# Reading a helical interface on the deacylase YbaK

A phenylalanine on a surface loop marked the site, its ring lying amid nonpolar side chains, backbone carbonyls and a few polar groups. It belonged to the target, the Cys-tRNA(Pro)/Cys-tRNA(Cys) deacylase YbaK from Vibrionaceae. The binder was a 73-residue helical miniprotein.

Target sequence: MTSIDTPILSILRDAGIAHRLLPHESEATTILDAATQRGVKPDQLVKSMLLRDMGGQMALACVPGTASVDPKKVRDLLGCRRMTMVDSKHVQSITGYSPGMVTPISVFGMLPIFFDPSLGEFEYINISSGSPMAGVELRFQDLVDFCGPTIADIRRDDETAT

Starting binder: QDEDFEELIRLFLEFLEAVEEGEDEAEWKEYFIKVMFLIRKLMNQKNISDEQKEILKFMKDFLKDVYKIIFQQ

A model of the two together, with the target as the first chain:
């Protein structure tokens, strides 16, 4: 694990943000798998979804791992007409990042960042380390202080399950 | 204080060098993020002078323009 070095980890160290690597036994392919391997709850993982409007404006929307982003709520906050989630197969061509590199840290300063307030229900949360072999645990407030996100209701209502 | 401003200048120059030399996109994005974070940190300091604010605003605007040109967003 000490051999993992990524731009995300370098940025966290340079900013003086306390964090901890949580290693995986194997490459994690889903949020549930990552949470299981890290020994944390799925909702402690920050699910980061890239959105784009018709004019090419982008935003990053972050929700707990079991939640889904509601693009209409993000659209309303930005005051644009339509936003859609960027399909994972197009993320690299649009951003130059692999999907696992799209985090609130790695896009800071490039686009607006939105956090759902339910992320604050945990003192410690997880983001991708930039490696499929580990996650990064840090304090929620430290991530907020770094990223300066708009904190607003952006998640889908769970009414679809009822 | 002065150390944060000196670090900002260093990172800004390293970012410019990385862009001019055509270095790997991941490396210059890392410098970009670090510079933008330090700019925000310094802009939020209570004792920042108007002259320093103007320099930081110029640096921020310049970085955003370079980002648009390079990434065509």
């Amino acid at each position: 694990m000490t051999s993992i070095d990524t731009p995300i980890l370098s940025i966290l160290r340079d900013a003086g943000i306390a964090h901890r690597l949580l290693p995986h036994e194997s490459e994690a392919t889903t949020i549930l798998d990552a949470a299981t391997q890290r020994g944390v709850k799925p909702d402690q993982l920050v699910k980061s979804m890239l959105l784009r409007d018709m004019g090419g404006q982008m935003a990053l929307a972050c929700v707990p791992g079991t939640a889904s982003v509601d693009p209409k709520k993000v659209r309303d906050l930005l005051g644009c007409r339509r936003m859609t989630m960027v399909d994972s197969k197009h993320v690299q061509s649009i951003t130059g990042y692999s999907p696992g590199m799209v985090t609130p840290i790695s896009v800071f300063g490039m686009l607006p960042i939105f956090f759902d307030p339910s992320l604050g229900e945990f003192e410690y949360i997880n983001i991708s380390s930039g490696s499929p072999m580990a996650g990064v645990e840090l304090r929620f407030q430290d991530l907020v202080d770094f990223c300066g996100p708009t904190i607003a209701d952006i998640r889908r209502d769970d009414e679809t399950a009822t | 204080q002065d150390e944060d401003f000196e670090e900002l200048i260093r990172l800004f120059l390293e970012f410019l060098e990385a862009v001019e030399e055509g270095e790997d996109e991941a490396e210059w994005k890392e410098y970009f993020i670090k510079v933008m974070f330090l700019i925000r940190k310094l802009m939020n300091q209570k004792n920042i002078s108007d002259e320093q604010k103007e320099i930081l605003k110029f640096m921020k605007d310049f970085l955003k323009d370079v980002y648009k040109i390079i990434f065509q967003q």

Every complex described here was a model, and every binding outcome was predicted from such models rather than measured.

The binder laid its second helix across the target's Phe108 and neighbouring residues. Each variant was built from the best design so far, called the reference, and compared with it. All replacements refer to the binder.

## 1. R40F

The binder's Arg40 rested on the target's Phe108 and hydrogen-bonded to the backbone of Asp145 and Phe146. With phenylalanine there, computed binding went down, and the starting design remained the reference. The model could not place the variant reliably. A phenyl ring cannot donate hydrogen bonds to backbone carbonyls, which probably explained the loss.

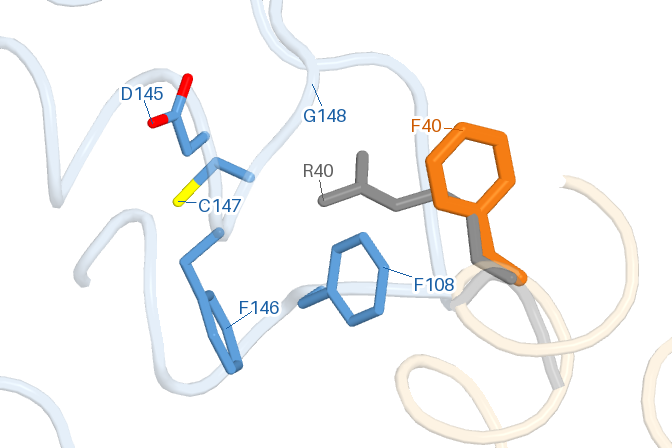
R40F laid onto the earlier pose near the target's Phe108, Asp145 and Phe146, with the old side chain gray, the new one orange and target residues blue. Only one of the repeated predictions is pictured each time, with dashes for its possible hydrogen bonds; the text follows the consensus of the predictions, so the two can differ.

## 2. F37Y

The binder's Phe37 sat against the target's Ala15, Phe108 and Phe146. The tyrosine variant was a better predicted binder and became the reference. Tyr37 kept the same partners, so the aromatic packing survived, but no new contact accounted for the gain.

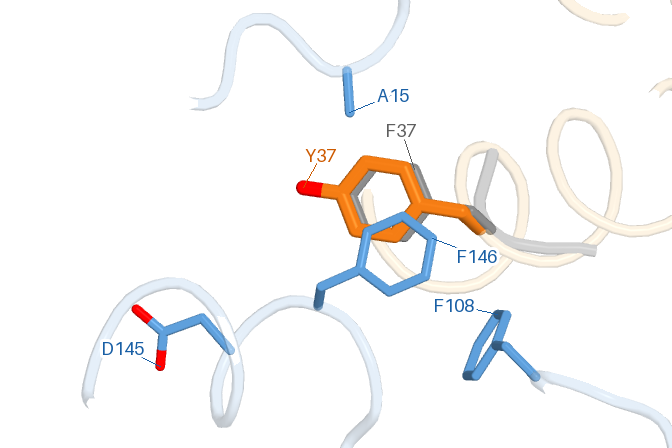
F37Y beside the target's Ala15, Phe108 and Phe146.

## 3. E25Q + I33V

In the binder, Glu25 grazed the target's Thr95 and Gly96, while Ile33 lay among its Ile11, Ser106, Phe108, Met110 and Phe146. Computed binding went up, and both replacements were carried forward.

Gln25 brushed only Gly96, and Val33 retained Ile11, Phe108 and Phe146. The smaller branched side chain may have fitted more comfortably, or removing a charge at the rim may have helped; the pair could not be separated.

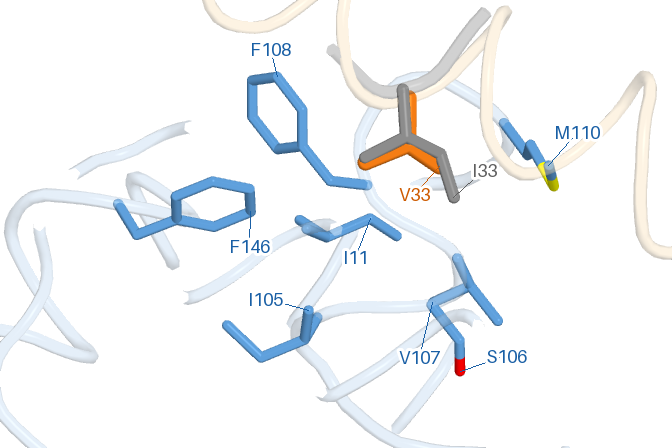
I33V among the target's Ile11, Ser106, Phe108, Met110 and Phe146.

## 4. L11F + D24P + R40K + F71L

The binder's Leu11 and Asp24 had no lasting contact with the target, and Phe71 only skimmed its Thr95. Arg40 still held the target's Phe108 and the backbone of Asp145 and Phe146. Together the four replacements gave a better predicted binder, the new reference.

Lys40 preserved arginine's contacts, as suits another long chain ending in a positive hydrogen-bond donor. Phe11 reached the target's Asp14, while Pro24 and Leu71 made no steady contact. No single replacement could be credited.

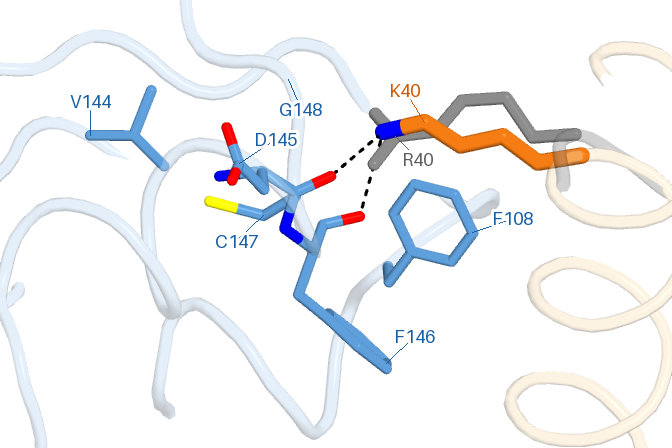
R40K near the target's Phe108, Asp145 and Phe146.

## 5. K29V + Q73N

The binder's Lys29 lay along the target's Tyr97 and Met110 and hydrogen-bonded to the backbone of Thr95. Gln73 had no stable partner on the target. Computed binding went down sharply, and the pair was dropped.

Val29 still touched Tyr97 and Met110 but could not make the hydrogen bond, the likeliest cause, since Asn73 remained out of contact. The binder's Tyr67 gained a bond to the backbone of the target's Ile94, while Glu30 lost the target's Ile11 and Val33 lost Ser106, which it had touched in the reference.

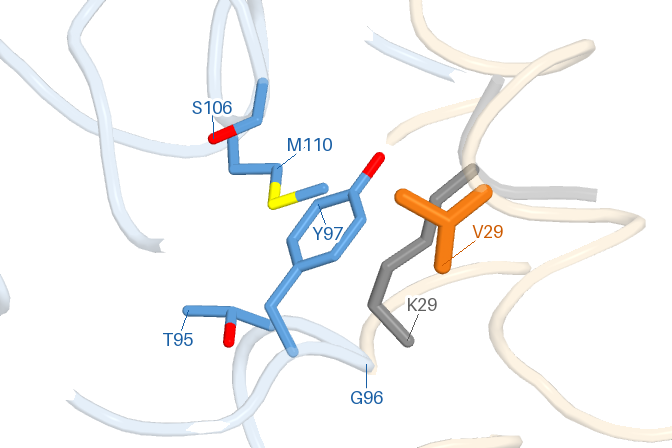
K29V beside the target's Thr95, Tyr97 and Met110.

## 6. K29V + Y67R

Here the replacement of Lys29, with its bond to the target's Thr95, was paired with one at Tyr67, which leaned on the target's Met110 from the third helix. The result was a poorer predicted binder, and the reference stood.

Val29 and Arg67 each touched only Met110, and the binder's Val33 again lost the target's Ser106. The missing backbone bond was once more a plausible cause, though losing the tyrosine ring may have contributed.

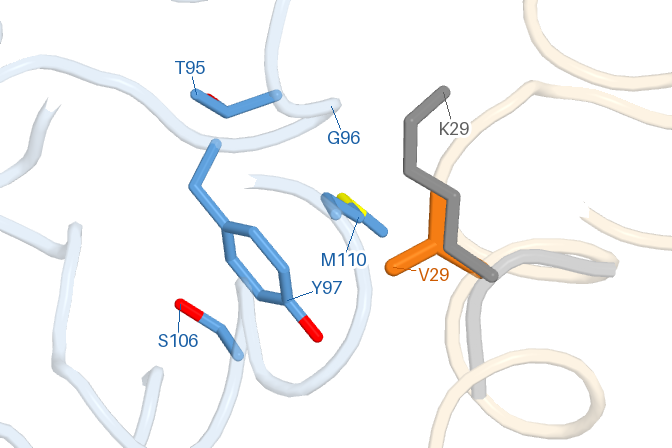
K29V near the target's Thr95, Tyr97 and Met110.

## 7. V33N + K40E

The binder's Val33 nestled against the target's Ile11, Ser106, Phe108 and Phe146, and Lys40 bonded to the backbone of Asp145 and Phe146. This variant was a much poorer predicted binder and was discarded.

No dependable complex emerged. Asparagine would put a polar amide in a largely nonpolar hollow, and glutamate would point a negative charge at carbonyl oxygens. Either could have been enough.

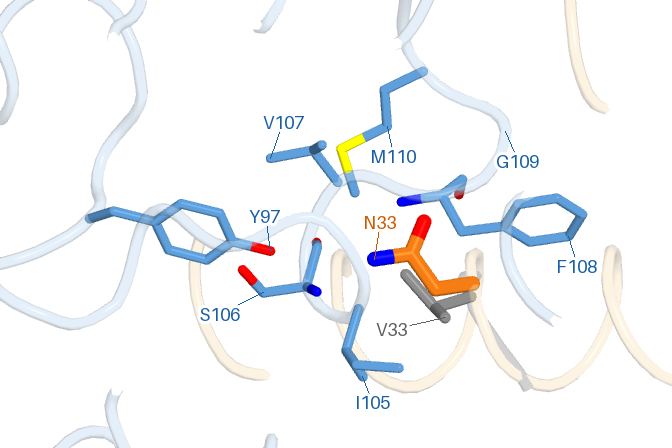
V33N laid onto the earlier pose, near the target's Ser106, Phe108 and Met110.

## 8. V33I + M36F

Val33 occupied that hollow, and one turn along the binder's helix Met36 covered the target's Phe108 and Gly109. Computed binding went down steeply, so neither replacement was kept.

The variant's position on the target was uncertain. Because the starting design had accommodated Ile33, suspicion fell mainly on Phe36, whose rigid ring may not have followed the loop as methionine did. The two increases in bulk could also have acted together.

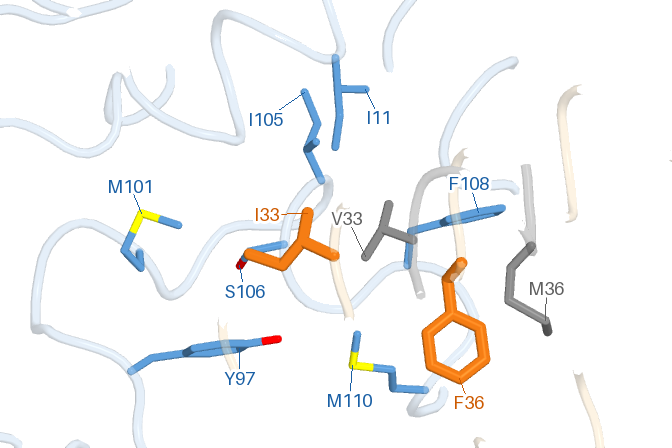
V33I + M36F, with the target's Ile11, Ser106, Phe108 and Met110.

## 9. Y37D

The ring of the binder's Tyr37 met the target's Ala15, Phe108 and Phe146. Aspartate alone made a far poorer predicted binder, and tyrosine stayed. The model found no convincing placement. Presumably a short, charged side chain both lost the aromatic packing and resisted burial against nonpolar groups.

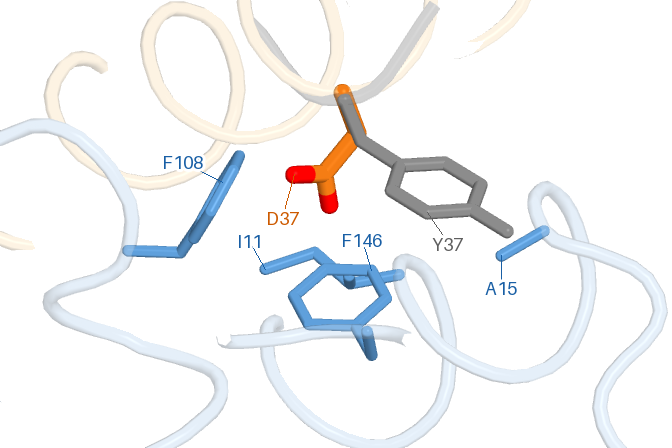
Y37D laid onto the earlier pose, facing the target's Ala15, Phe108 and Phe146.

## 10. V33R + K34A

Next to Val33 in its hollow, the binder's Lys34 touched the target's Ile11, hydrogen-bonded to Ser10 and formed a salt bridge with Asp14. Computed binding went down a long way, leaving the reference unchanged.

Again there was no trustworthy complex to inspect. Arginine was probably too large and too charged for the hollow, and alanine could make neither of lysine's polar interactions. Their shares in the loss were unknown.

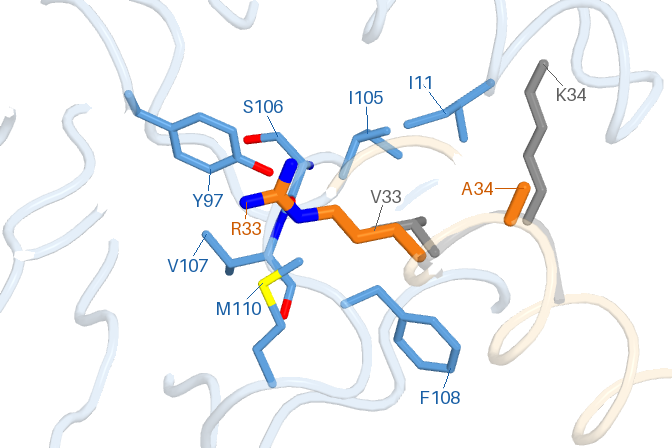
V33R + K34A laid onto the earlier pose, near the target's Ile11, Ser106 and Phe108.

## 11. L38F + Q73N

Neither Leu38 nor Gln73 of the binder touched the target consistently. Computed binding went up, and this variant became the reference.

Phe38 now lay against the target's Asp14, and the binder's Glu7 no longer sat close to that like charge. Added packing and reduced repulsion could both have helped. Asn73 still made no contact, so Phe38 was the likelier contributor, although it was not tested alone.

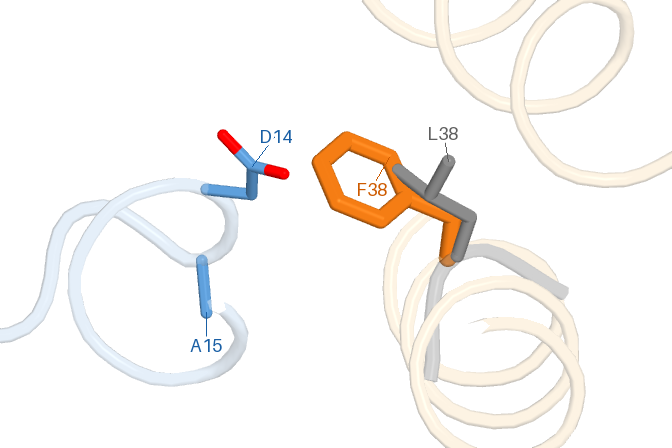
L38F beside the target's Asp14 and Ala15.

## 12. A26M + Y67R

The binder's small Ala26 touched the target's Tyr97, and Tyr67 rested on its Met110. The double replacement was a poorer predicted binder and was set aside.

Met26 kept Tyr97, and Arg67 kept Met110 while adding hydrogen bonds to the backbone of the target's Gly109 and Met110. However, the binder's Lys29 lost its bond to the target's Thr95, and Gln25 lost Gly96. The new bonds apparently did not repay those losses.

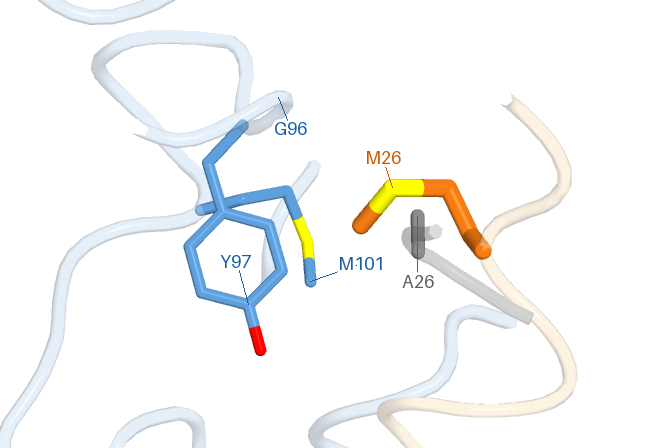
A26M near the target's Gly96, Tyr97 and Met101.

## 13. E7K + A26M

The binder's Glu7 by now had no steady target contact, while Ala26 still sat against the target's Tyr97. Computed binding was essentially unchanged, and the reference was retained.

Lys7 barely reached the target's Asp14 and formed no salt bridge. Met26 added the target's Pro7 and Phe38 added its Ala15, but Gln25 lost Gly96. These small shifts may have cancelled, and the Lys29 backbone bond survived.

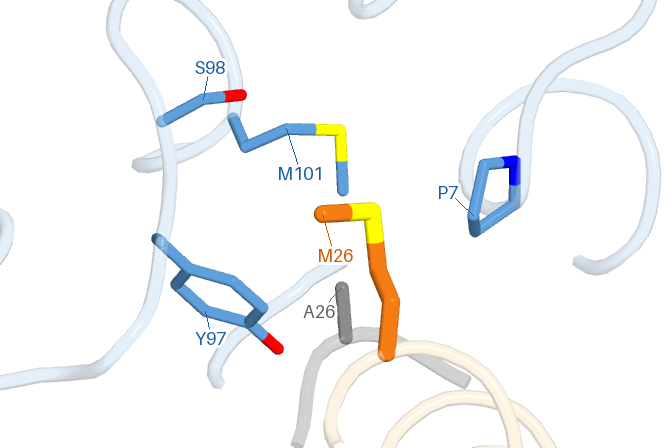
A26M with the target's Pro7, Tyr97 and Met101.

## 14. A26M + I70L

Ala26, beside the target's Tyr97, was replaced together with Ile70, which had no regular contact with the target. Computed binding went down, and the variant was not kept.

Met26 spread over the target's Pro7, Gly96 and Tyr97, while Leu70 stayed out of contact. Gln25 lost Gly96, and Lys29 still touched the target's Thr95 but lost both the bond to it and its packing on Tyr97. Among the Met26 variants, predicted binding fell just when that bond disappeared, suggesting that it mattered more than the extra packing.

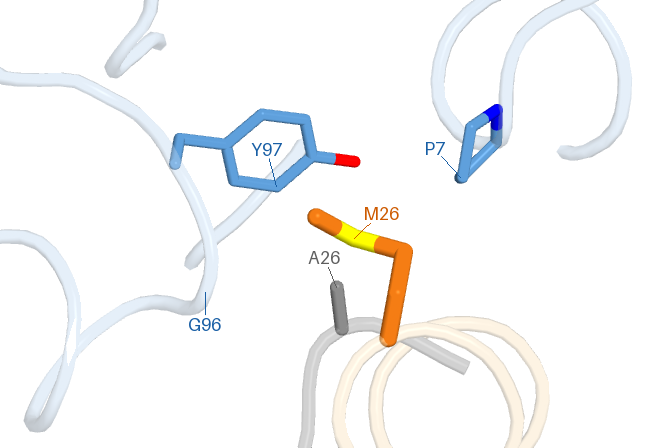
A26M against the target's Pro7, Gly96 and Tyr97.

## 15. K29V + Y67R

The pair from variant 6 returned on the newer reference, where Lys29 still engaged the target's Thr95, Tyr97 and Met110, and Tyr67 its Met110. Once again it made a poorer predicted binder and was dropped.

Both new side chains touched only Met110. Every Val29 variant had lacked the Thr95 bond and lost ground, which supported a role for lysine, though valine was never tried alone.

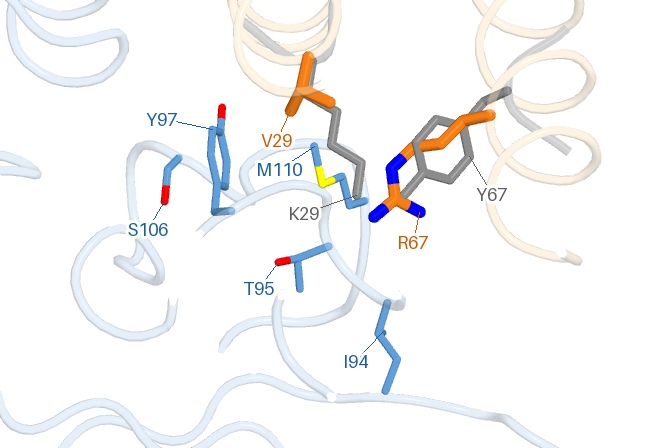
K29V + Y67R near the target's Thr95, Tyr97 and Met110.

## 16. E30D + M36E

The binder's Glu30 lay on the target's Pro7 and Ile11 and hydrogen-bonded to Ser10, while Met36 covered its Phe108 and Gly109. A much poorer predicted binder resulted, and the reference held.

Asp30, one carbon shorter, kept the packing but missed Ser10. Glu36 kept methionine's partners but brought a charge against the aromatic ring. The binder's Gln25 and Ala26 also lost the target's Gly96 and Tyr97. Lost reach and poorly solvated charge were both plausible causes.

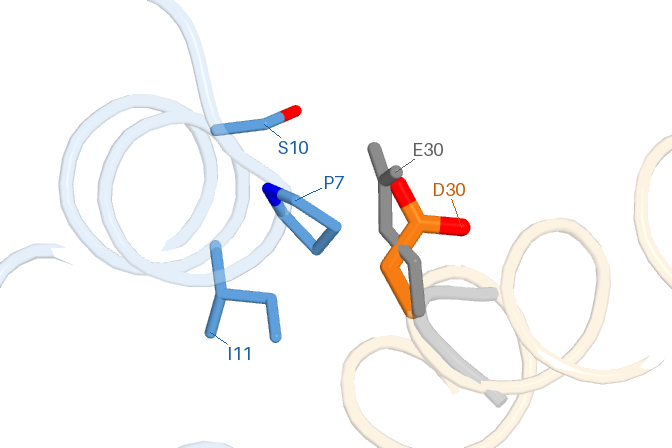
E30D beside the target's Pro7, Ser10 and Ile11.

## 17. K40I

The binder's Lys40 combined packing on the target's Phe108 with bonds to the backbone of Asp145 and Phe146. With isoleucine, computed binding went down heavily, and lysine stayed.

Ile40 still touched Phe108 but made neither bond, and the binder's Val33 lost the target's Ser106. Together with R40F, this suggested that nonpolar packing could not substitute for a hydrogen-bond donor here.

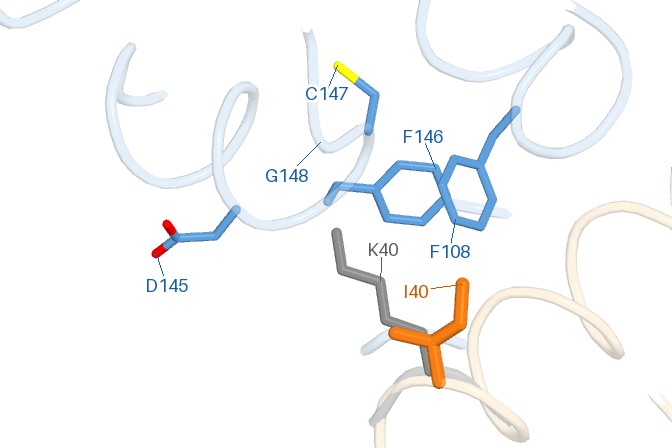
K40I near the target's Phe108, Asp145 and Phe146.

## The resulting design

The best design was variant 11, carrying L11F + D24P + E25Q + I33V + F37Y + L38F + R40K + F71L + Q73N. It was a far better predicted binder than the start, with a confidently modelled interface.

Final binder: QDEDFEELIRFFLEFLEAVEEGEPQAEWKEYFVKVMYFIKKLMNQKNISDEQKEILKFMKDFLKDVYKIILQN

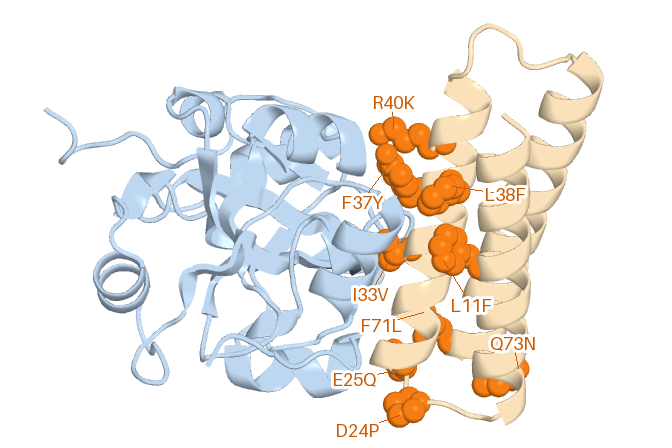
The whole final complex, with the target pale blue, the binder pale orange and side chains that differ from the start as orange spheres.

## What the target asked of a binder

The predictions favored a nonpolar centre on the binder's second helix, gathered around the target's Phe108. This meant a small branched residue at 33, a flexible methionine at 36 and an aromatic ring at 37, where tyrosine surpassed phenylalanine. Variants with charge at any of these positions, an amide at 33 or a ring at 36 fared badly, though most carried a second replacement.

On either side, they favored long, positive donors reaching the target's backbone: Lys29 to Thr95, and lysine or arginine at 40 to Asp145 and Phe146. The binder's Glu30 and Lys34 supplied polar contacts to the target's Ser10 and Asp14. Less firmly, the models supported rings at binder positions 11 and 38 near Asp14, and Tyr67 against the target's Met110. Enlarging Ala26 brought no predicted gain, and added packing was best avoided wherever it cost a backbone hydrogen bond.